The target was gluconolactonase (gnl) from Zymomonas mobilis subsp. mobilis.

Target sequence: NGSTIGKITKFSPRLDAILDVSTPIEVIASDIQWSEGPVWVKNGNFLLFSDPPANIMRKWTPDAGVSIFLKPSGHAEPIPAGQFREPGSNGMKVGPDGKIWVADSGTRAIMKVDPVTRQRSVVVDNYKGKRFNSPNDLFFSKSGAVYFTDPPYGLTNLDESDIKEMNYNGVFRLSPDGRLDLIEAGLSRPNGLALSPDETKLYVSNSDRASPNIWVYSLDSNGLPTSRTLLRNFRKEYFDQGLAGLPDGMNIDKQGNLFASAPGGIYIFAPDGECLGLISGNPGQPLSNCCFGEKGQTLFISASHNVVRVRTKTFG

Starting nanobody, numbered sequentially along the chain: QVQLQESGGGLVQPGSSLRLSCAASGFTFSNYWMHWVRQAPGKGPEWVSFISRSGSTTNYETSVKGRFSISRDNPSKTLYLQMNSLRPEDSAVYYCARESGYDRYESSTFYFDYRGQGTQVTVSS

Predicted structure:
């Protein structure tokens, strides 16, 4: 029953199966430094989201509103002076073990959090003896493999950070048996990612304004990429139209429609690549990531200083 | 017309305290995140602190954390910065600024669509 923001734009009548353009974009949280990485925790019916620069993981329920779930959410305090832009947690997913798996930018690791005890533990923090940069987002396969991105956004000076050990910004796959593969090393700013429901495709966003792309990787039966194609370039939206944001977080519904952050808001792409619609914030307000929750028909969206929700006809 | 007017600066000795004020008019003050930014002679502007619309969330640049405290009074449309344990390196013109956006993807941070004329703080030993 709070305020609303933004608008929904239809580009194709196929959007009508996914959501109604008159559906309000409802504000459920305010006064966030930068909202990111929402995840719905079904066992307990609550939303978690990260505030990476504040180093806080926050919890929302309809009855209680916003509260602190973990502080610090990432790097232990005190934060080493001059080393981190974003010492907190970022992307999150519920893993096959029922725990919250976290792309933890400040701890520079993939972490697990027990949702009851709130105890944190390390899943993986290095590749071939070199520490990750600042993991940003992650996505599970049905088999329990996790794909994650490792851009430098958590580190002061980004690629030129004094503590960065890798000379690339990787996309990784951790198999259920613990094998860690570097599956892409050539993106300047790998950020959000998602798998198609049949797991033949991996979507990866690149948050670089010089190359603001969403890529589609074809995957072999081992979950490893064999080729890639461009889904969309957003240079026109960023430079010509001045729209807020860069390609960032994403999620996917049960029918394979991709919900992807880019300049202008959350774009909705059909499995065939057709752009169906756009969920926008207010002018100048980026929408950085999203997740499905509440029985699968609510899209929660991190929107800068806010978290918002949109009812969908589709199921996530 | 949006106006922001800072006051409360002055010449003080190291270790002193000052309280800066910023009077806002011409817009709905309670709808905006507000900031303090400072600029020393010959240097670029430096972000100091922000406060959320309601005042419930604040943050500070590392060198001032624990010494400075931002607050706001929405009914009187006034932003404050309490500065304690002042050091010579805090000497600058201090501006209050209304936030228009934040670009986390670049090394720069906040965009401001309006700021005031500033108030001079000088800390000399």
């Amino acid at each position: 029953n709070g305020s609303t923001i933004g608008k929904i734009t239809k580009f194709s009548p196929r959007l009508d199966a996914i959501l109604d353009v008159s559906t309000p974009i409802e504000v459920i949280a305010s006064d966030i430094q930068w909202s990111e990485g929402p995840v719905w925790v079904k066992n307990g019916n609550f939303l978690l989201f990260s505030d990476p620069p504040a180093n806080i993981m926050r919890k929302w329920t309809p009855d209680a509103g916003v509260s602190i779930f973990l502080k610090p959410s990432g790097h232990a305090e005190p934060i080493p002076a001059g080393q981190f832009r974003e010492p907190g947690s970022n992307g999150m997913k519920v893993g096959p073990d029922g725990k919250i798996w976290v792309a933890d930018s400040g701890t520079r690791a993939i972490m697990k959090v027990d949702p009851v005890t709130r105890q944190r533990s390390v899943v993986v923090d290095n590749y071939k003896g070199k520490r990750f940069n600042s993991p940003n987002d992650l996505f599970f396969s049905k088999s329990g493999a996790v794909y994650f991105t490792d851009p430098p956004y958590g580190l002061t000076n980004l690629d030129e950070s004094d503590i960065k050990e890798m000379n690339y910004n990787g996309v990784f796959r951790l198999s259920p048996d613990g094998r860690l593969d570097l599956i892409e090393a050539g993106l300047s700013r790998p950020n959000g990612l998602a798998l198609s429901p049949d797991e033949t495709k991996l979507y990866v966003s690149n948050s670089d304004r010089a190359s603001p792309n969403i890529w589609v990787y074809s995957l072999d039966s081992n979950g490893l990429p064999t080729s890639r194609t461009l889904l969309r370039n957003f240079r026109k939206e960023y430079f010509d139209q001045g729209l807020a944001g860069l390609p960032d977080g994403m999620n996917i519904d049960k029918q394979g429609n991709l919900f992807a952050s880019a300049p202008g808001g959350i774009y909705i792409f059909a499995p065939d690549g057709e752009c169906l619609g756009l969920i926008s914030g207010n002018p100048g307000q980026p929408l950085s990531n999203c997740c499905f929750g509440e029985k699968g028909q609510t899209l929660f969206i991190s929107a800068s200083h806010n978290v918002v929700r949109v009812r969908t006809k589709t199921f996530g | 017309q949006v106006q922001l007017q800072e006051s409360g600066g002055g010449l003080v000795q190291p270790g002193s305290s000052l309280r800066l004020s910023c009077a806002a008019s011409g817009f709905t003050f309670s709808n905006y995140w507000m900031h303090w930014v400072r600029q020393a002679p010959g240097k670029g502007p430096e972000w100091v602190s922000f406060i959320s619309r309601s005042g419930s969330t604040t943050n500070y640049e590392t060198s001032v954390k624990g010494r400075f405290s931002i607050s706001r009074d929405n009914p009187s449309k006034t932003l404050y910065l309490q500065m304690n344990s002042l050091r010579p390196e805090d000497s600058a013109v201090y501006y209050c600024a209304r936030e228009s956006g934040y670009d986390r993807y670049e090394s720069s941070t906040f965009y401001f669509d309006y700021r005031g004329q500033g108030t001079q703080v000088t800390v000399s030993s």

All structures and effects on binding described here were computed, not measured.

The first variant made the change F50D in CDR2 of the starting nanobody, where F50 rested against the target's Q33. It scored far below the start, which remained the template, the best design so far. No reliable binding arrangement emerged, so contacts could not explain the drop, though burying a charge in place of a nonpolar ring may have been costly.

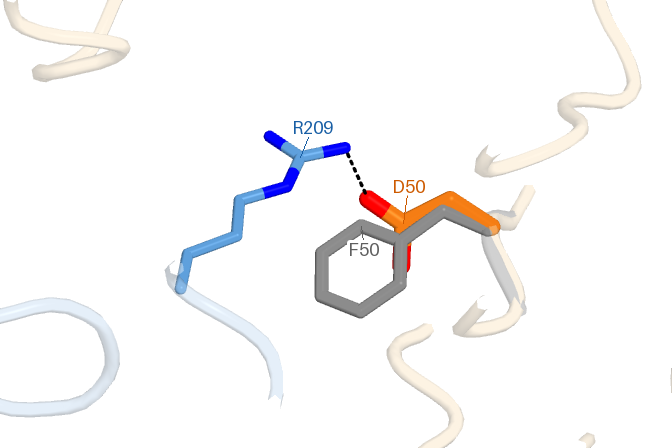
F50D with target R209 and the old binder overlaid on the new pose, showing the old side chain in gray, the new in orange and the target in blue. Dashes in these pictures mark polar contacts in a single prediction; the text counts only contacts that most of the models share.

F50I replaced the same ring beside the target's Q33 with a branched aliphatic side chain. The change was expected to enhance affinity greatly, and this variant became the template. I50 kept the contact with Q33, while binder N59 gained a hydrogen bond to the backbone of target P53 and binder S56 lost one to target D31. A smaller residue that was still nonpolar probably let CDR2 settle better against the target.

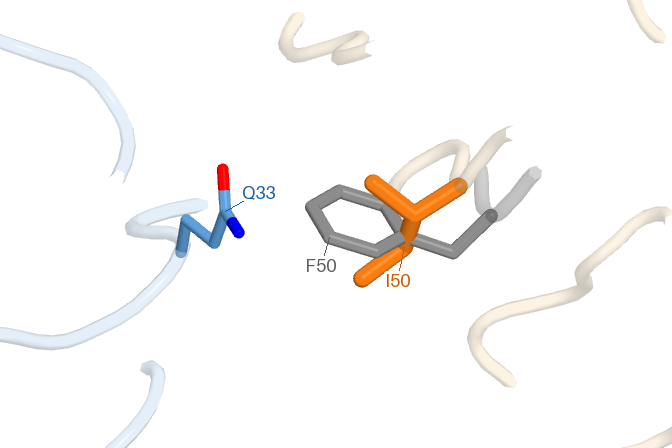
F50I beside target Q33.

In CDR3, S108D altered a serine that touched and hydrogen-bonded to the target's R85. The variant scored about level with the template and was not kept. D108 formed a salt bridge with R85, and nearby packing rearranged, with binder Y105 trading target Y153 for W34. The new charge pair may only have made up for the serine's hydrogen bond.

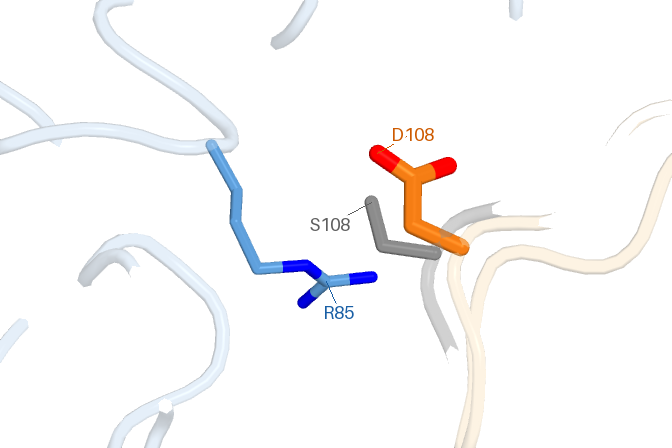
S108D beside target R85.

F110H changed a CDR3 phenylalanine that only grazed the target's Q33. Predicted affinity hardly moved, and F110 stayed. H110 found no lasting partner on the target, and gains elsewhere, including binder T62 against target I79, came with losses such as backbone hydrogen bonds to target D31. Giving up so marginal a contact at position 110 apparently cost little.

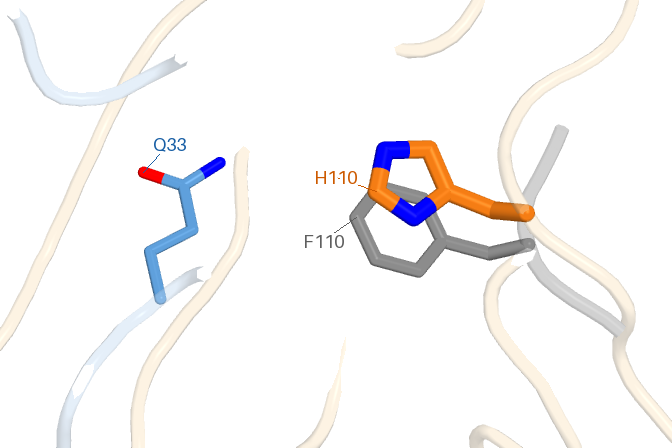
F110H with target Q33.

N59Q lengthened a CDR2 residue that lay against the target's Q33 and hydrogen-bonded to both Q33 and the backbone of target P53. This was expected to reduce affinity sharply, so N59 was retained. The nanobody could no longer be placed on the target with confidence. Because glutamine keeps the amide, the extra methylene plausibly carried that group out of register with its partners, but there were no dependable contacts to confirm this.

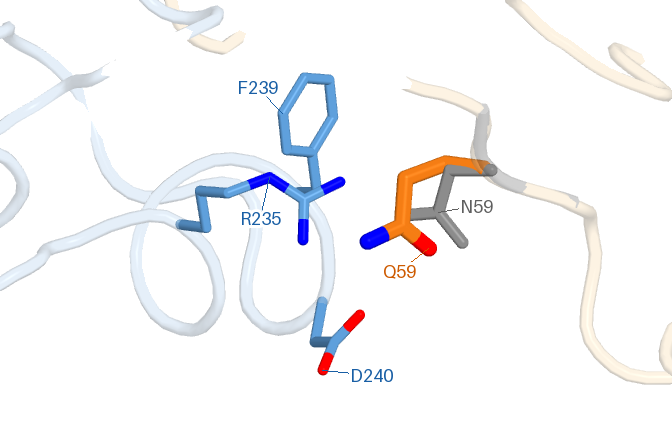
N59Q with target R235, F239 and D240, the old binder overlaid on the new pose.

F110Y added a hydroxyl to the CDR3 ring that brushed the target's Q33. The variant scored far above the template and replaced it, carrying F50I along. Y110 hydrogen-bonded to Q33, with no other contacts gained or lost. The hydroxyl likely bridged a gap to the glutamine's amide, a bond that phenylalanine could not offer and that the shorter histidine had not made.

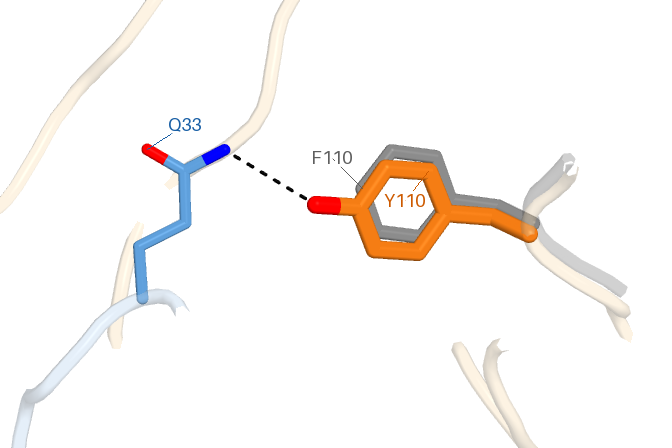
F110Y with target Q33.

N59D put a carboxylate in place of the CDR2 amide that bonded to the target's Q33 and P53 backbone. It was expected to hurt binding and was set aside. D59 still touched and hydrogen-bonded to Q33, but the bond to P53 disappeared, as did binder T62's contact with target A81 and binder R104's salt bridge to target D248. A proline backbone can only accept a hydrogen bond, so the likely problem was that aspartate lacked asparagine's donor group.

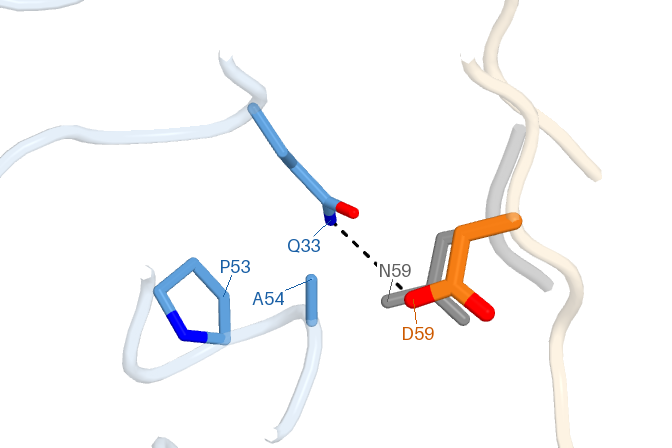
N59D among target Q33, P53 and A54.

S108K brought a long, positive side chain to the CDR3 site where serine bonded to the target's R85. The score was essentially unchanged, and so was the template. K108 held no steady contact with the target, while binder Y102 gained a hydrogen bond to target E86 and the bonds around target D31 were reshuffled. The flexible lysine may have avoided the like charge of R85, with gains elsewhere offsetting the lost contact.

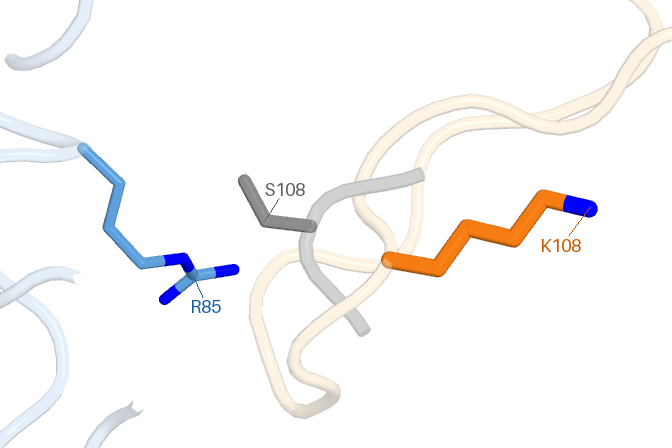
S108K with target R85.

I50N swapped the CDR2 isoleucine lying against the target's Q33 for a polar residue of similar size. A large reduction in affinity was predicted, and I50 was kept. N50 had no persistent target contact, and the nanobody shifted. Despite some new CDR3 contacts, binder N59 lost its bond to target P53 and binder R104 its salt bridge to target E36. Together with F50D, this suggested that position 50 needed a nonpolar side chain to seat the binder.

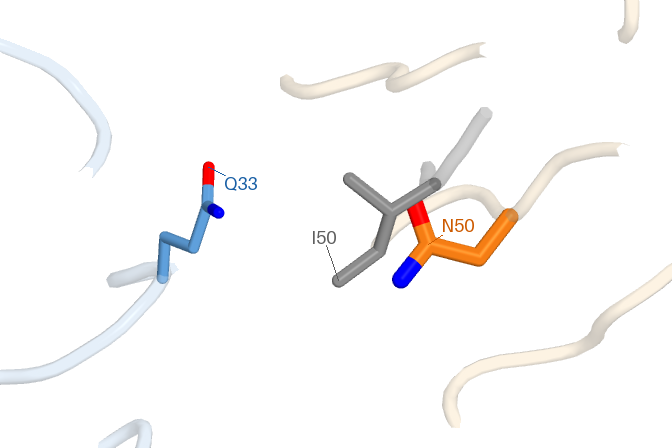
I50N with target Q33.

S108Q introduced a longer, neutral amide where the CDR3 serine touched and bonded to the target's R85. This change was expected to help, and it joined F50I and F110Y in the template. Q108 lay against R85, bonded to it through its own backbone, and reached the backbone of target Y153 with another hydrogen bond. Binder T57 gained a bond to target R58, and binder R104 gained contact with Y153 while losing its backbone bond to R85. Glutamine's reach probably let it tie R85 and Y153 together.

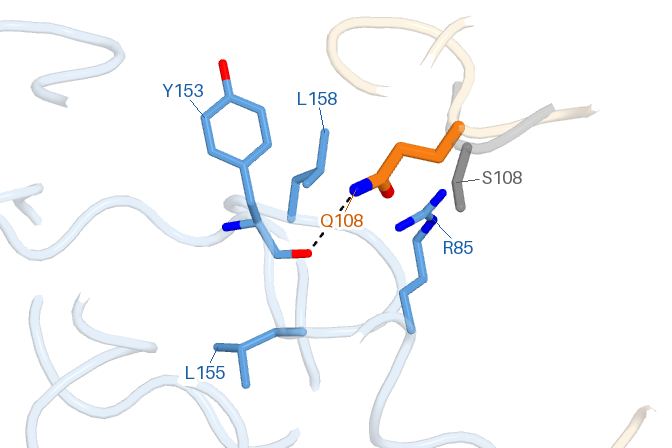
S108Q among target R85, Y153, L155 and L158.

Q108E kept the shape of the residue spanning the target's R85 and Y153 but made it negative. The variant scored below the template and was dropped. E108 made no stable target contact, even with R85 nearby, and binder R104 and Y105 both came away from Y153. Glutamate cannot donate a hydrogen bond to a backbone carbonyl, which supported the idea that glutamine's advantage lay in its amide as well as its length.

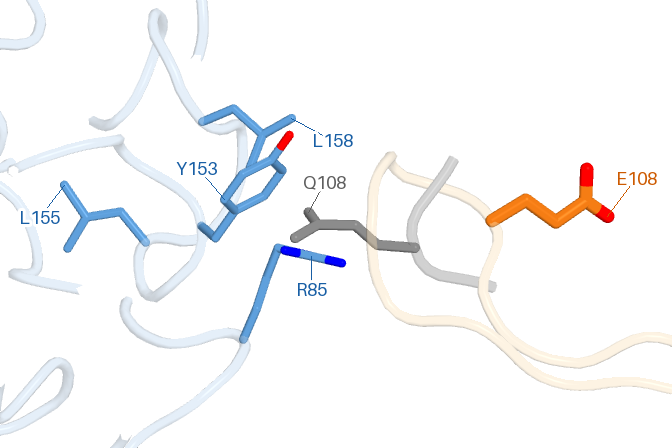
Q108E among target R85, Y153, L155 and L158.

E99D shortened the CDR3 glutamate that hydrogen-bonded to the target's H305. It was expected to hurt binding badly, and E99 remained. D99 made only glancing contact with H305. The effects spread to CDR2, where I50 left target Q33 and both S52 and R53 lost hydrogen bonds to target D31, although S56 gained one. With the charge unchanged, lost reach was the likely cause.

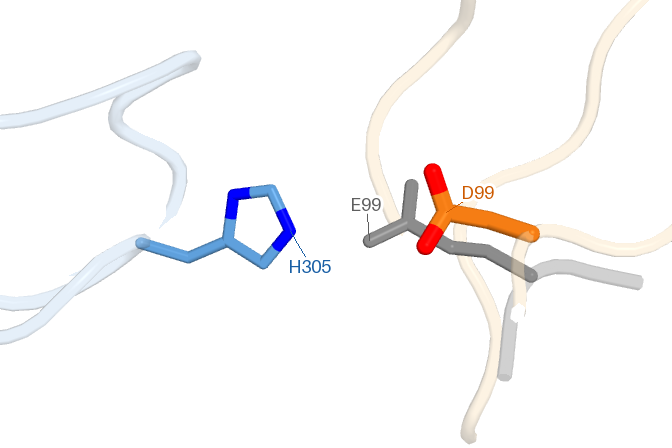
E99D with target H305.

T57L placed a nonpolar side chain in CDR2, where threonine bonded to the target's R58 and the backbone of D31. No appreciable change in affinity was expected, and the template kept T57. L57 nestled against target D31, I32 and Q33 without those hydrogen bonds, and binder K65 lost its salt bridge to target E77. Added packing seemed roughly to balance the lost polar contacts.

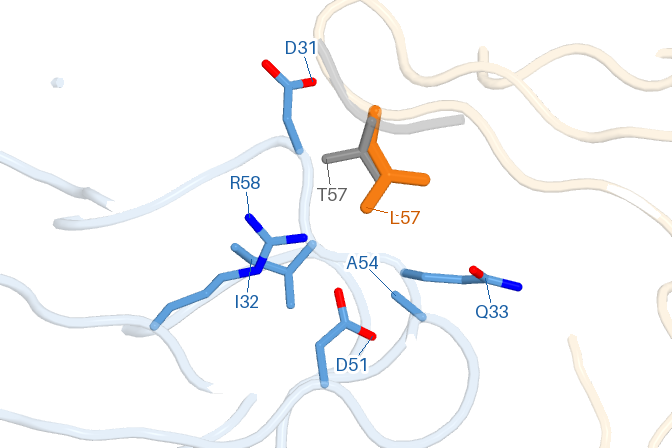
T57L among target D31, I32, Q33, D51, A54 and R58.

E106W replaced a CDR3 glutamate that lay along the target's R209, forming a salt bridge with it and a hydrogen bond to its backbone, while sitting near the negative target residue D208. The variant scored on a par with the template and was not carried forward. W106 kept only the packing against R209. Relief from repulsion by D208, along with the broad ring surface, may have compensated for the missing polar bonds.

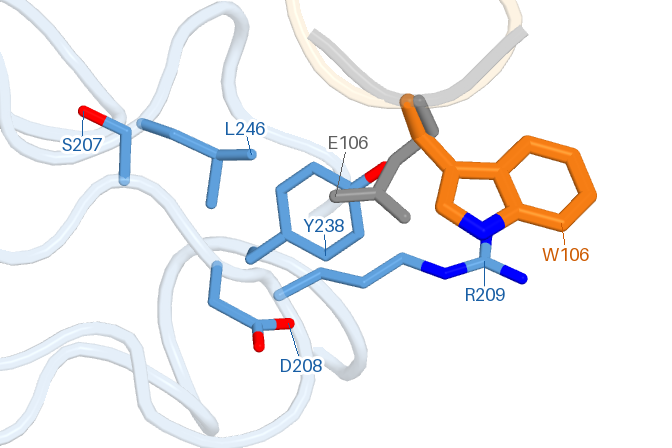
E106W among target S207, D208, R209, Y238 and L246.

The best design overall combined F50I, S108Q and F110Y. It scored far above the start, and its interface was predicted with confidence.

Final sequence: QVQLQESGGGLVQPGSSLRLSCAASGFTFSNYWMHWVRQAPGKGPEWVSIISRSGSTTNYETSVKGRFSISRDNPSKTLYLQMNSLRPEDSAVYYCARESGYDRYESQTYYFDYRGQGTQVTVSS

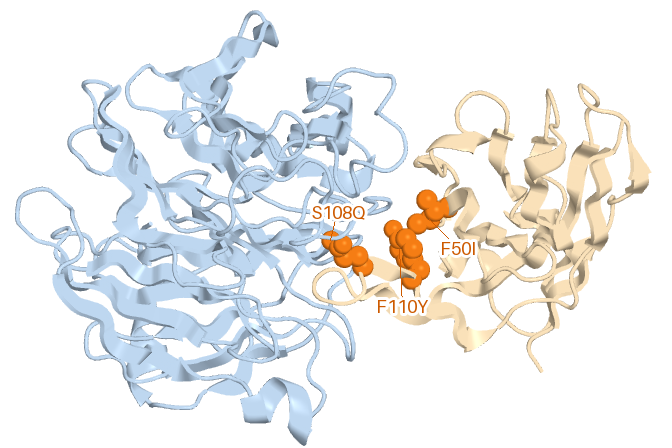
The final complex, with the target in pale blue, the binder in pale orange and the side chains that differ from the start as orange spheres.

The predictions favored a binder that closely surrounded the target's D31 to Q33 stretch. Around Q33, they preferred a compact nonpolar isoleucine at binder position 50, a tyrosine able to hydrogen-bond at 110, and a short amide at 59 that also bonded to the target's P53 backbone. In CDR3, they favored a glutamate at 99 long enough to reach target H305 and a neutral glutamine at 108 linking target R85 and Y153.

Other binder residues carried much of the modelled interface but were never varied. W33 covered target D31 to Q33 and H305, while S52, R53 and S54 bonded to D31. Binder Y102 lay against target W34, R104 paired with target E36 and E86, and Y105 bonded to target D248. Binder positions 57 and 106 tolerated the larger nonpolar residues tried, without gain. The predictions disfavored polar or charged residues at 50, acids in place of the amides at 59 and 108, a longer side chain at 59 and a shorter one at 99.